Scientist: An aspartate stands among the valines and alanines of one helix in our target, a PucR family transcriptional regulator from Actinomycetes. The binder is a nanobody, and both chains are numbered sequentially.

Target: MIDTSALHSAGTGPPVPAESSVEVDRIRRRFTELSVRAAEEAAGLVRRLLDELAEQLAQPSVPDLGAAVIPDQLAVLVFDIYAAGGGSDLTERLTALRRSLP

Starting nanobody: QVQLVESGGGSAQPGGSLRLSCAVSGSNFDIIALGWFRQAPGKQRELVARIYGAGGVINYADSVKGRFTISRDNGWNTVYLQSNSLKPEDSAVYYCNVFVQSLDDGPLYQYWGQGTQVTVSS

The two are predicted to dock like this:
Amino acid sequence: MIDTSALHSAGTGPPVPAESSVEVDRIRRRFTELSVRAAEEAAGLVRRLLDELAEQLAQPSVPDLGAAVIPDQLAVLVFDIYAAGGGSDLTERLTALRRSLP
Amino acid sequence: QVQLVESGGGSAQPGGSLRLSCAVSGSNFDIIALGWFRQAPGKQRELVARIYGAGGVINYADSVKGRFTISRDNGWNTVYLQSNSLKPEDSAVYYCNVFVQSLDDGPLYQYWGQGTQVTVSS
């Protein structure tokens, strides 16, 4: 008998598709380029998607911890959606979101 | 790949303290979120504390606020959980957890440590 759990305590869940991962990374990078005011405006746009994804996961609203953390919170939720078997149009939604950022 | 190794678990009396450490190894990634979850027998795994990579913003579960402090070193090589004023309901296996994004538009991954037992006598 082979216990594979001891051999691999690495990451779990299916990987996020490459195209969604690219969009997440681009959104995270865009936030590092924005002024404080622009990041606050961008955070409002990202918050709308966060709320939809949290609802889809039947999770409480993502805590509001300020604009700087929003893209990291998005990355976690995107991972969780795909791990739960969702995400059928999520890449397109991420692209539209990225293009709407200041 | 990323490896997480927890240490610092053990037994404590009520009101006591333990300091958990998680060594993070690997290269070519950004830390998205790094922190601790715990699971007691018969219960669901729950978030204890998390530091987000951007801005170092911290989120604590309500059940540990004011008693537990999460911190990390400047290089994100180690994350710590200082667990003070321990109660019997804090008894659980504590797991280090990280979300990373590989560099250069790379994949998102989540990793778990193997867990360290914390037991607070009743």
């Amino acid at each position: 008998m082979i216990d594979t759990s001891a051999l691999h305590s690495a990451g779990t869940g299916p990987p996020v598709p490459a195209e969604s991962s690219v969009e997440v990374d681009r959104i995270r990078r865009r936030f590092t380029e924005l002024s404080v005011r622009a990041a606050e405006e961008a955070a409002g746009l990202v918050r709308r998607l966060l709320d939809e994804l949290a609802e889809q996961l039947a999770q409480p609203s993502v805590p509001d911890l300020g604009a700087a953390v929003i893209p990291d919170q998005l990355a976690v939720l995107v991972f969780d959606i795909y791990a739960a078997g969702g995400g059928s149009d999520l890449t397109e939604r991420l692209t539209a979101l990225r293009r709407s950022l200041p | 790949q990323v490896q997480l190794v927890e240490s610092g678990g053990g037994s404590a009396q009520p009101g006591g303290s333990l300091r958990l450490s998680c060594a993070v190894s690997g290269s070519n990634f950004d830390i998205i979120a790094l922190g601790w979850f715990r699971q007691a027998p018969g219960k669901q795994r729950e978030l204890v504390a998390r530091i987000y990579g951007a801005g170092g913003v911290i989120n604590y579960a309500d059940s540990v606020k004011g008693r537990f402090t999460i911190s990390r070193d400047n290089g994100w090589n180690t994350v710590y959980l200082q667990s003070n004023s321990l109660k019997p309901e804090d008894s659980a296996v504590y797991y280090c957890n990280v979300f990373v994004q590989s560099l250069d538009d790379g994949p998102l991954y989540q990793y778990w440590g193997q867990g360290t037992q914390v037991t607070v006598s009743s």

How do they meet?

Colleague: That aspartate is the target's Asp72. The nanobody's CDR2 loop lies beside it, CDR1 reaches target Arg28, and CDR3 stretches from target Val22 to Phe79. All structures and outcomes here are computed, so experiments could disagree. Each step makes swaps in the working design, the best nanobody so far, and is compared with it.

Scientist: What does Ala54Phe + Phe99Trp do, in CDR2 and CDR3?

Colleague: It is predicted to bind much more weakly. Ala54's backbone hydrogen-bonded to target Asp72, and Phe99 rested on target Val76 and Phe79. Either larger side chain might crowd its site, but no reliable pose emerges to check.

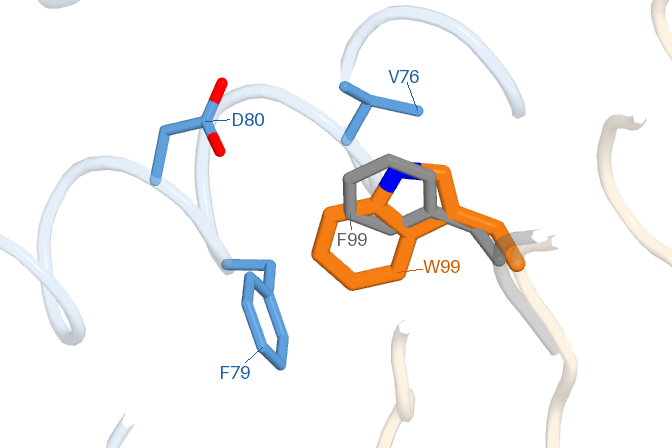
Phe99Trp overlaid on the earlier pose near target Val76, Phe79 and Asp80, with the old side chain gray, the new orange and the target blue. These views use one predicted model apiece and draw its polar contacts as dashes; only those that persist from model to model count as bonds in the text.

Scientist: And Asp30Ala + Ile58Phe + Pro107Ser, one in each loop?

Colleague: Much weaker binding is predicted. Ser107 reaches target Pro14, and position 58 still only grazes the target. Ala30 cannot make Asp30's salt bridge to target Arg28, and the nanobody's Ile32 leaves that arginine too. Losing this hold is a plausible cause.

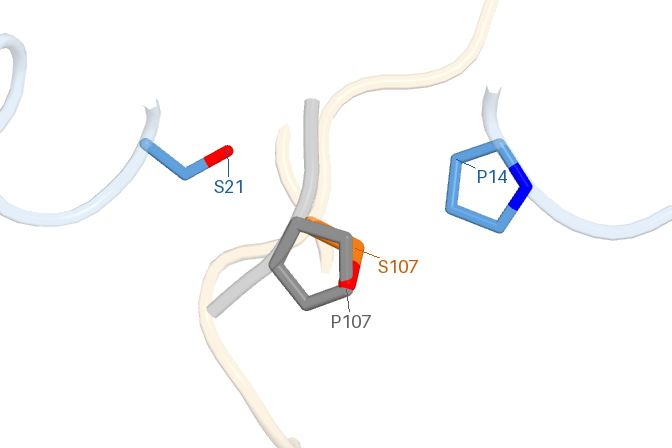
Pro107Ser near target Pro14 and Ser21.

Scientist: What about Asp104Tyr + Tyr109Ser in CDR3?

Colleague: That variant is predicted to bind far more weakly, and its placement is uncertain. The original residues merely brushed target Asp25 and Phe79, so their contacts don't explain the drop.

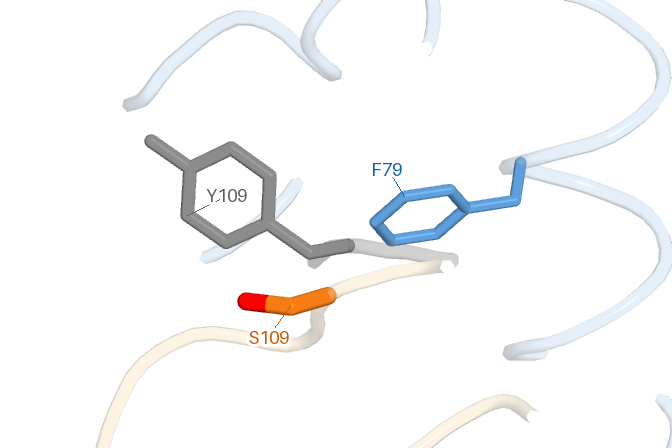
Tyr109Ser near target Phe79.

Scientist: How does Gly106Ser fare in the same loop?

Colleague: It is predicted to bind more tightly and becomes the working design. Glycine hardly touched target Ser21. Serine nestles against target Val22 and Asp25 and hydrogen-bonds to the latter, so a small hydroxyl side chain seems to suit this spot.

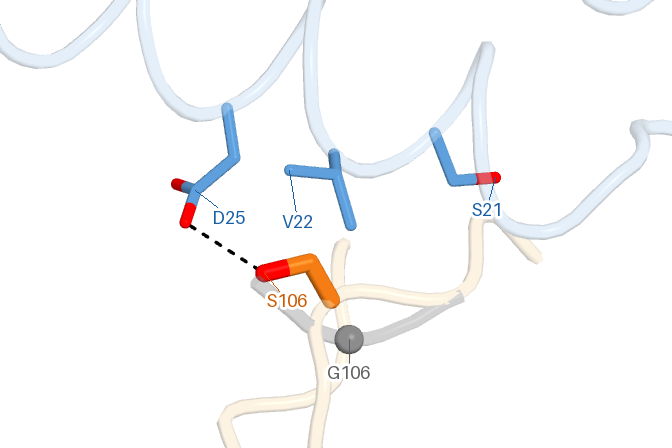
Gly106Ser beside target Ser21, Val22 and Asp25.

Scientist: What follows from Tyr52Phe + Ser106Pro + Leu108Ala?

Colleague: Predicted binding is much weaker, with no dependable pose. In CDR2, Tyr52 covered target Leu65, Val69, Asp72 and Gln73, and phenylalanine lacks its hydroxyl. Proline cannot donate Ser106's hydrogen bond, and alanine shortens Leu108, which lay on target Val16 and Val24. Any of these could matter.

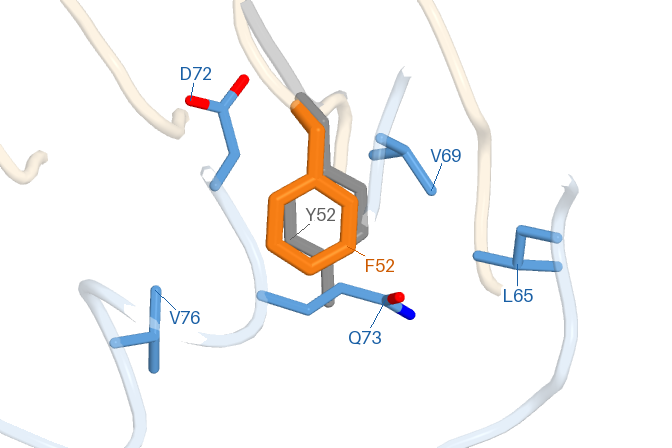
Tyr52Phe overlaid on the earlier pose near target Leu65, Val69, Asp72 and Gln73.

Scientist: And Gly55Leu + Gln101Met + Pro107Gln, across CDR2 and CDR3?

Colleague: Together they are predicted to bind more tightly, and all are carried forward. Leu55 reaches target Ala68, where glycine had no lasting contact. Met101 gives up glutamine's hydrogen bonds to target Ser21 and Arg28 but lies against Asp25 and Arg28. Gln107 meets target Pro14 and hydrogen-bonds to Val16's backbone, which proline's side chain cannot do. The credit can't be divided.

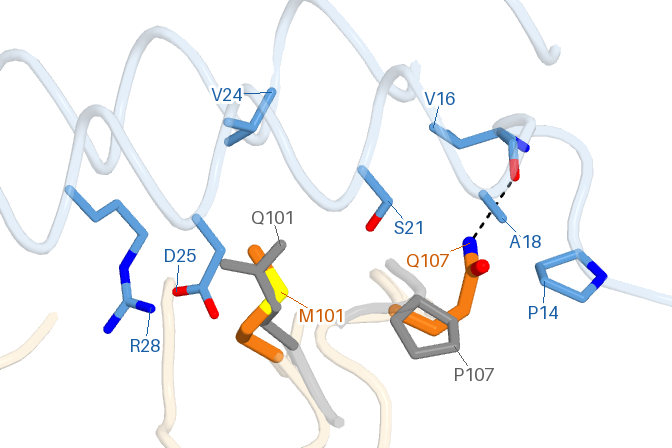
Gln101Met + Pro107Gln near target Pro14, Val16, Asp25 and Arg28.

Scientist: Where does Val57Ile + Leu108Phe + Tyr109Asp lead?

Colleague: To much weaker predicted binding. In CDR2, Ile57 keeps valine's contacts with target Leu65 and Val69. Phe108 spreads over target Val16, Ser21, Val24 and Ala75, while Asp109 loses tyrosine's contact with target Pro14. The pose moves and the salt bridge to target Arg28 breaks, so broader local packing may come at a cost elsewhere.

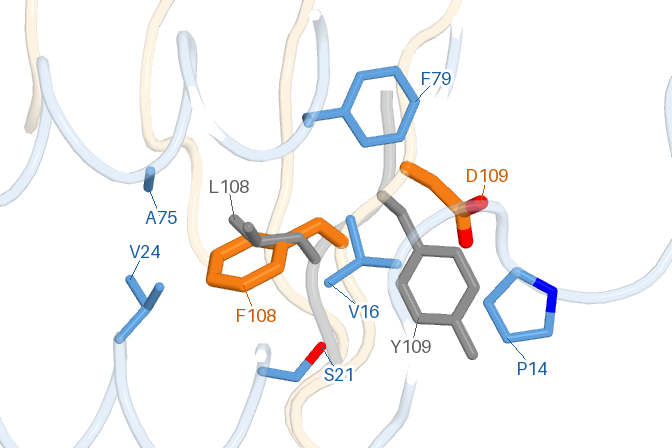
Leu108Phe + Tyr109Asp near target Pro14, Val16, Val24 and Phe79.

Scientist: What about Ser106Thr + Gln107Glu in CDR3?

Colleague: The pair is predicted to bind more weakly. Both keep their packing, but Thr106 loses the hydrogen bonds to target Ser21 and Asp25, and Glu107 the one to target Val16. Threonine's methyl may disturb the fit, and charged glutamate lacks glutamine's side-chain donor.

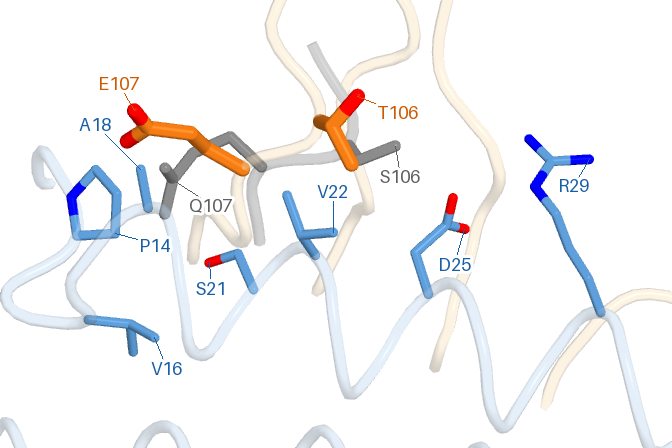
Ser106Thr + Gln107Glu near target Val16, Ser21 and Asp25.

Scientist: And Gly53Ser alone, in CDR2?

Colleague: It is predicted to bind far more weakly. Gly53's backbone hydrogen-bonded to target Asp72, which serine only skims, and several contacts elsewhere rearrange. The loop probably needs glycine's small size or backbone freedom here.

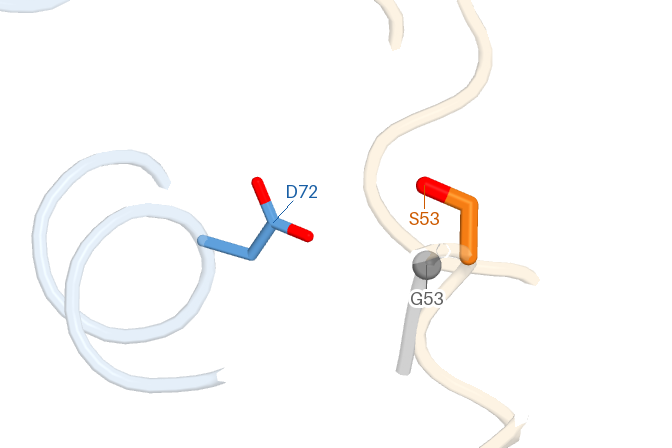
Gly53Ser beside target Asp72.

Scientist: What does Ile58Thr do in that loop?

Colleague: Predicted binding is about the same, so Ile58 stays. Both residues scarcely reach target Leu65, which may be why added polarity matters little.

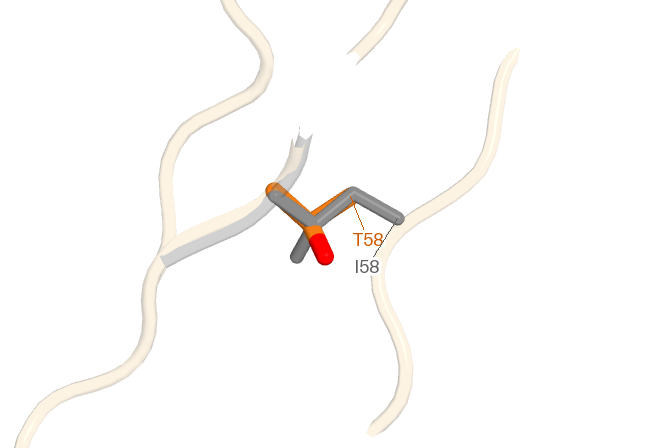
Ile58Thr, with no target residue close enough to draw.

Scientist: How about Leu55Arg + Phe99Tyr?

Colleague: This pair is predicted to bind more tightly and joins the working design. Arg55 rests on target Ala68, as leucine did. Tyr99 keeps the ring against target Val76 and Phe79 and adds a hydrogen bond to Asp80. That hydroxyl is an appealing explanation, though arginine could also help on this acidic surface.

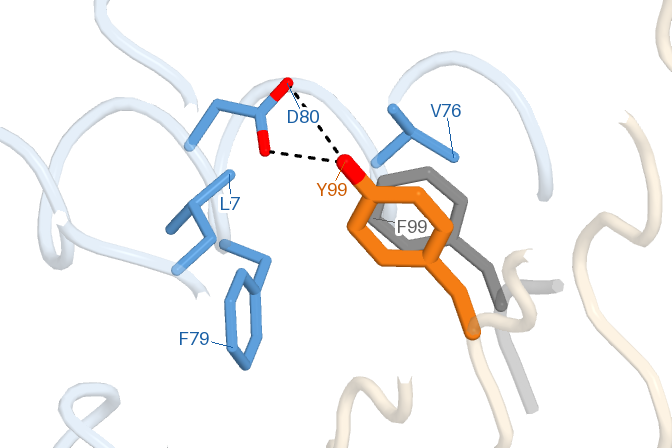
Phe99Tyr beside target Val76, Phe79 and Asp80.

Scientist: And Asp30Asn + Leu108Asp + Tyr111Arg?

Colleague: Binding is expected to be far weaker, and no trustworthy pose is found. Asparagine removes the charge that paired with target Arg28, and aspartate puts a charge where leucine met the target's nonpolar Val16 and Ala75. Either could be costly. Tyr111, in CDR3, had no stable contact to lose.

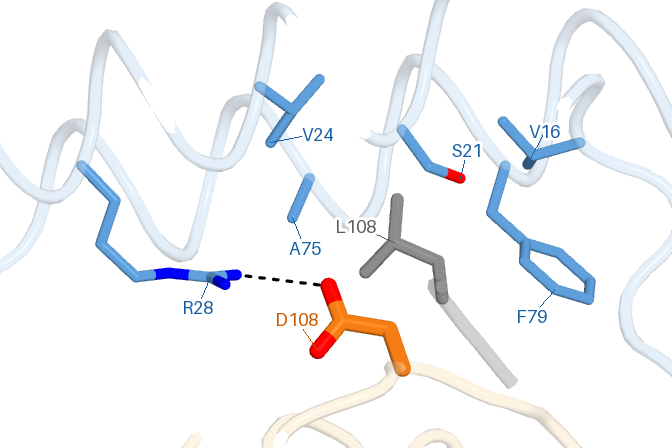
Leu108Asp near target Val16, Val24 and Ala75.

Scientist: What happens with Ile32Thr in CDR1?

Colleague: It is predicted to bind more weakly. Isoleucine touched target Arg28 and Asp72, while the smaller threonine keeps only Asp72. The nanobody shifts, and its Asp30 and Met101 also lose Arg28. Isoleucine's shape seems to help seat these neighbours around the arginine.

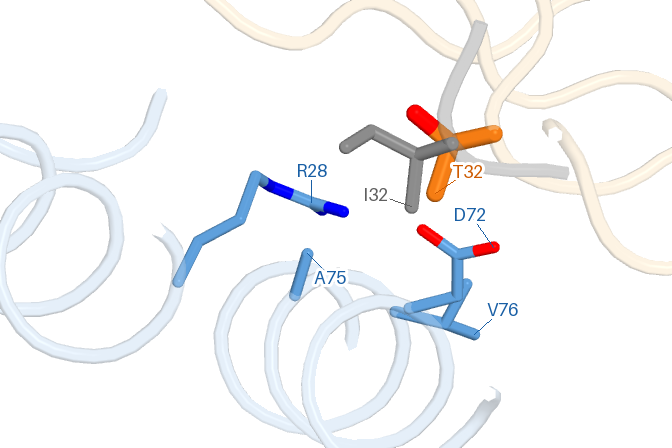
Ile32Thr near target Arg28 and Asp72.

Scientist: What about Tyr52Glu + Ser106Gly?

Colleague: The prediction is much weaker binding, in an altered pose. Glu52 gives up tyrosine's broad packing, just grazes target Gln73, and may be repelled by target Asp72. Gly106 loses serine's contacts, undoing an earlier gain, so both swaps probably contribute.

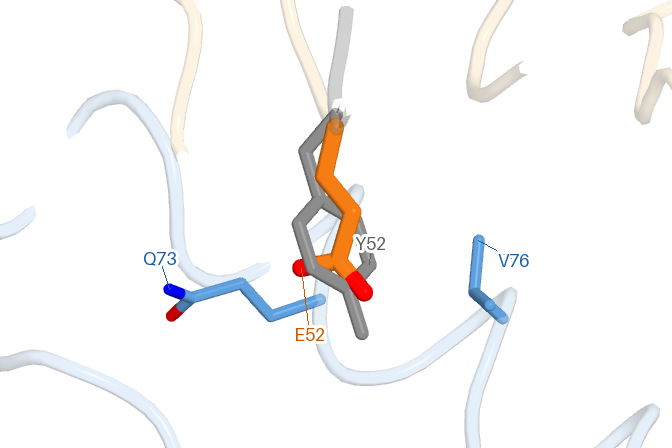
Tyr52Glu near target Gln73 and Val76, with the old binder overlaid on the new pose.

Scientist: And Tyr99Trp by itself?

Colleague: It is predicted to bind more weakly. Tryptophan still covers target Val76 and Phe79 but loses Asp80, hydrogen bond included. That suggests tyrosine's hydroxyl is worth more here than a larger ring.

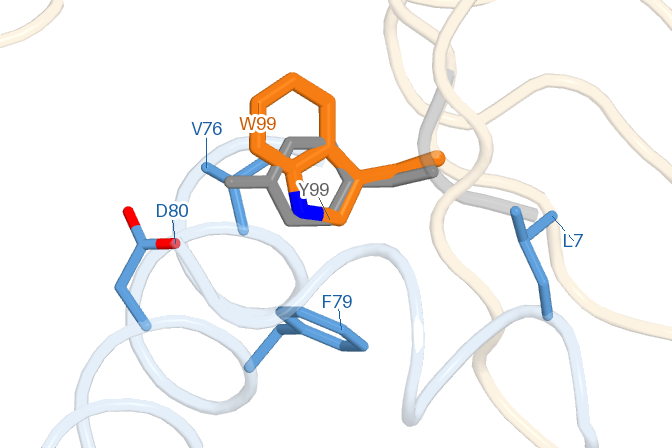
Tyr99Trp beside target Val76, Phe79 and Asp80.

Scientist: How does Ala54Leu + Tyr99Phe + Tyr109Arg compare?

Colleague: Weaker binding is predicted. The backbone hydrogen bonds from nanobody positions 53 and 54 to target Asp72 disappear, perhaps because leucine crowds the loop. Phe99 lacks the hydroxyl for target Asp80, and Arg109 leaves target Pro14. No one loss can be singled out.

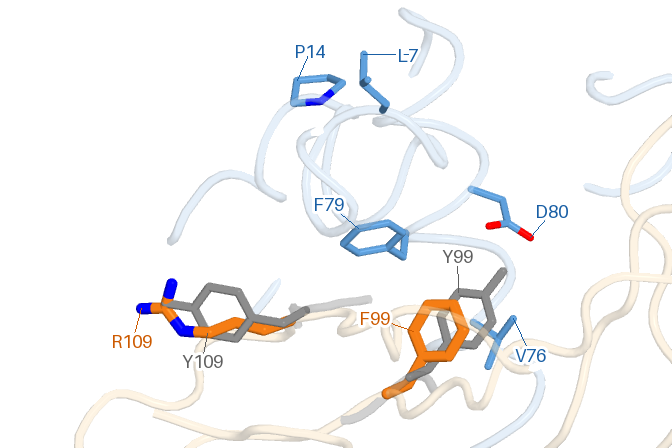
Tyr99Phe + Tyr109Arg near target Pro14, Phe79 and Asp80.

Scientist: What about Ile32Arg + Met101Tyr?

Colleague: They are predicted to bind much more weakly. Arg32 forms a salt bridge with target Asp72 but also sits near the positive Arg28, and Tyr101 loses methionine's packing. The pose changes and Asp30's salt bridge breaks. Even another new bridge, from nanobody Arg50 to target Asp80, apparently cannot compensate.

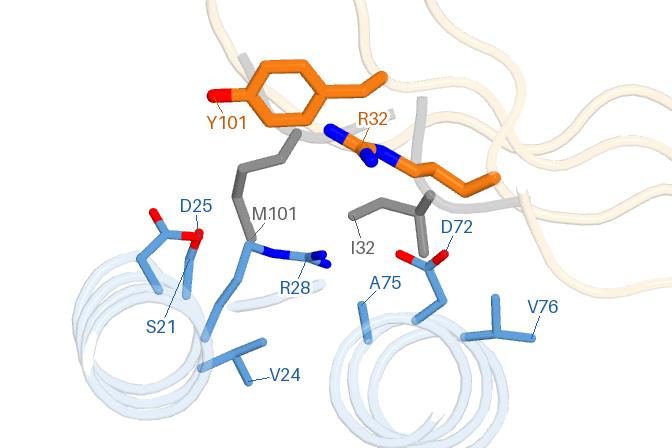
Ile32Arg + Met101Tyr near target Asp25, Arg28 and Asp72.

Scientist: And Ile32Trp + Gln107Phe?

Colleague: Predicted binding is far weaker. Trp32 adds target Ala75 to isoleucine's contacts, but the nanobody moves, losing Asp30's salt bridge and Gly53's hydrogen bond. The large ring may act as a wedge. Phe107 stays on target Pro14 but drops the hydrogen bond to Val16.

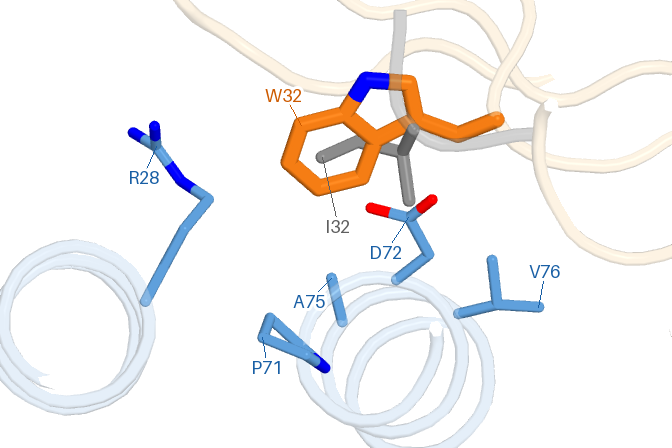
Ile32Trp near target Arg28, Asp72 and Ala75.

Scientist: What does Tyr52Ile do?

Colleague: It is predicted to bind much more weakly. Isoleucine keeps target Asp72 and Gln73 and gains Val76, but leaves Leu65 and Val69. The pose slides, and the neighbouring backbone hydrogen bonds to Asp72 vanish. Tyrosine's long, flat side chain seems to hold CDR2 in place.

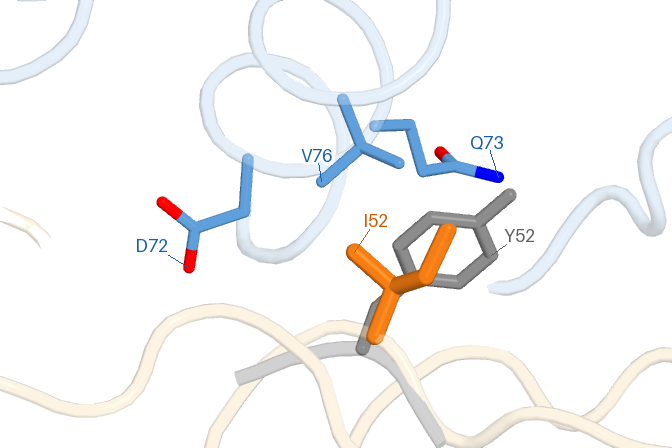
Tyr52Ile near target Asp72, Gln73 and Val76, with the old binder overlaid on the new pose.

Scientist: Which design is best overall?

Colleague: The one carrying Gly55Arg + Phe99Tyr + Gln101Met + Gly106Ser + Pro107Gln. It is predicted to bind much more tightly than the start, with a confidently modelled interface.

Final nanobody: QVQLVESGGGSAQPGGSLRLSCAVSGSNFDIIALGWFRQAPGKQRELVARIYGARGVINYADSVKGRFTISRDNGWNTVYLQSNSLKPEDSAVYYCNVYVMSLDDSQLYQYWGQGTQVTVSS

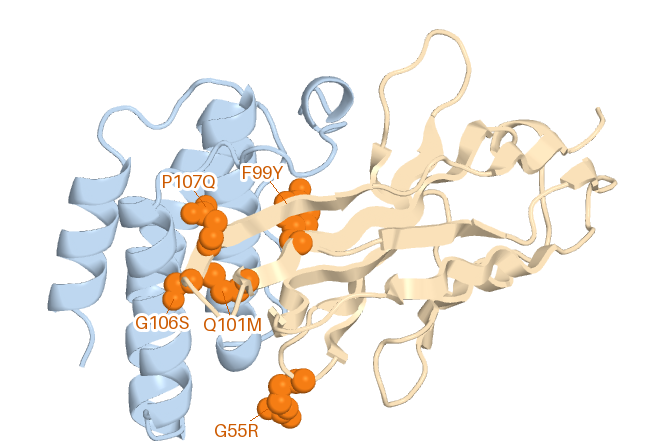
The final complex, with the target pale blue, the binder pale orange and side chains that differ from the start as orange spheres.

Scientist: So what does this target want from a binder?

Colleague: Around target Asp72, the predictions favor nanobody Tyr52 for broad packing, followed by small Gly53 and Ala54, whose backbones bond to the aspartate. Around target Arg28, they favor a negative charge at nanobody position 30 and medium-sized nonpolar side chains, Ile32 and Met101.

In CDR3, they favor well-placed hydrogen-bond donors: Tyr99 for target Asp80, Ser106 for target Asp25 and Gln107 for the backbone of target Val16. Nanobody Leu108 supplies nonpolar packing, and Arg55 covers target Ala68. Evidence for nanobody positions 30, 54, 55, 101, 107 and 108 comes only from combined swaps, so it is less firm.

The predictions argue against shrinking Tyr52 or Ile32, replacing Gly53, and putting tryptophan at position 99. They also discourage bulky or charged swaps that gain a local contact while pulling the nanobody off its hold on target Arg28 or Asp72.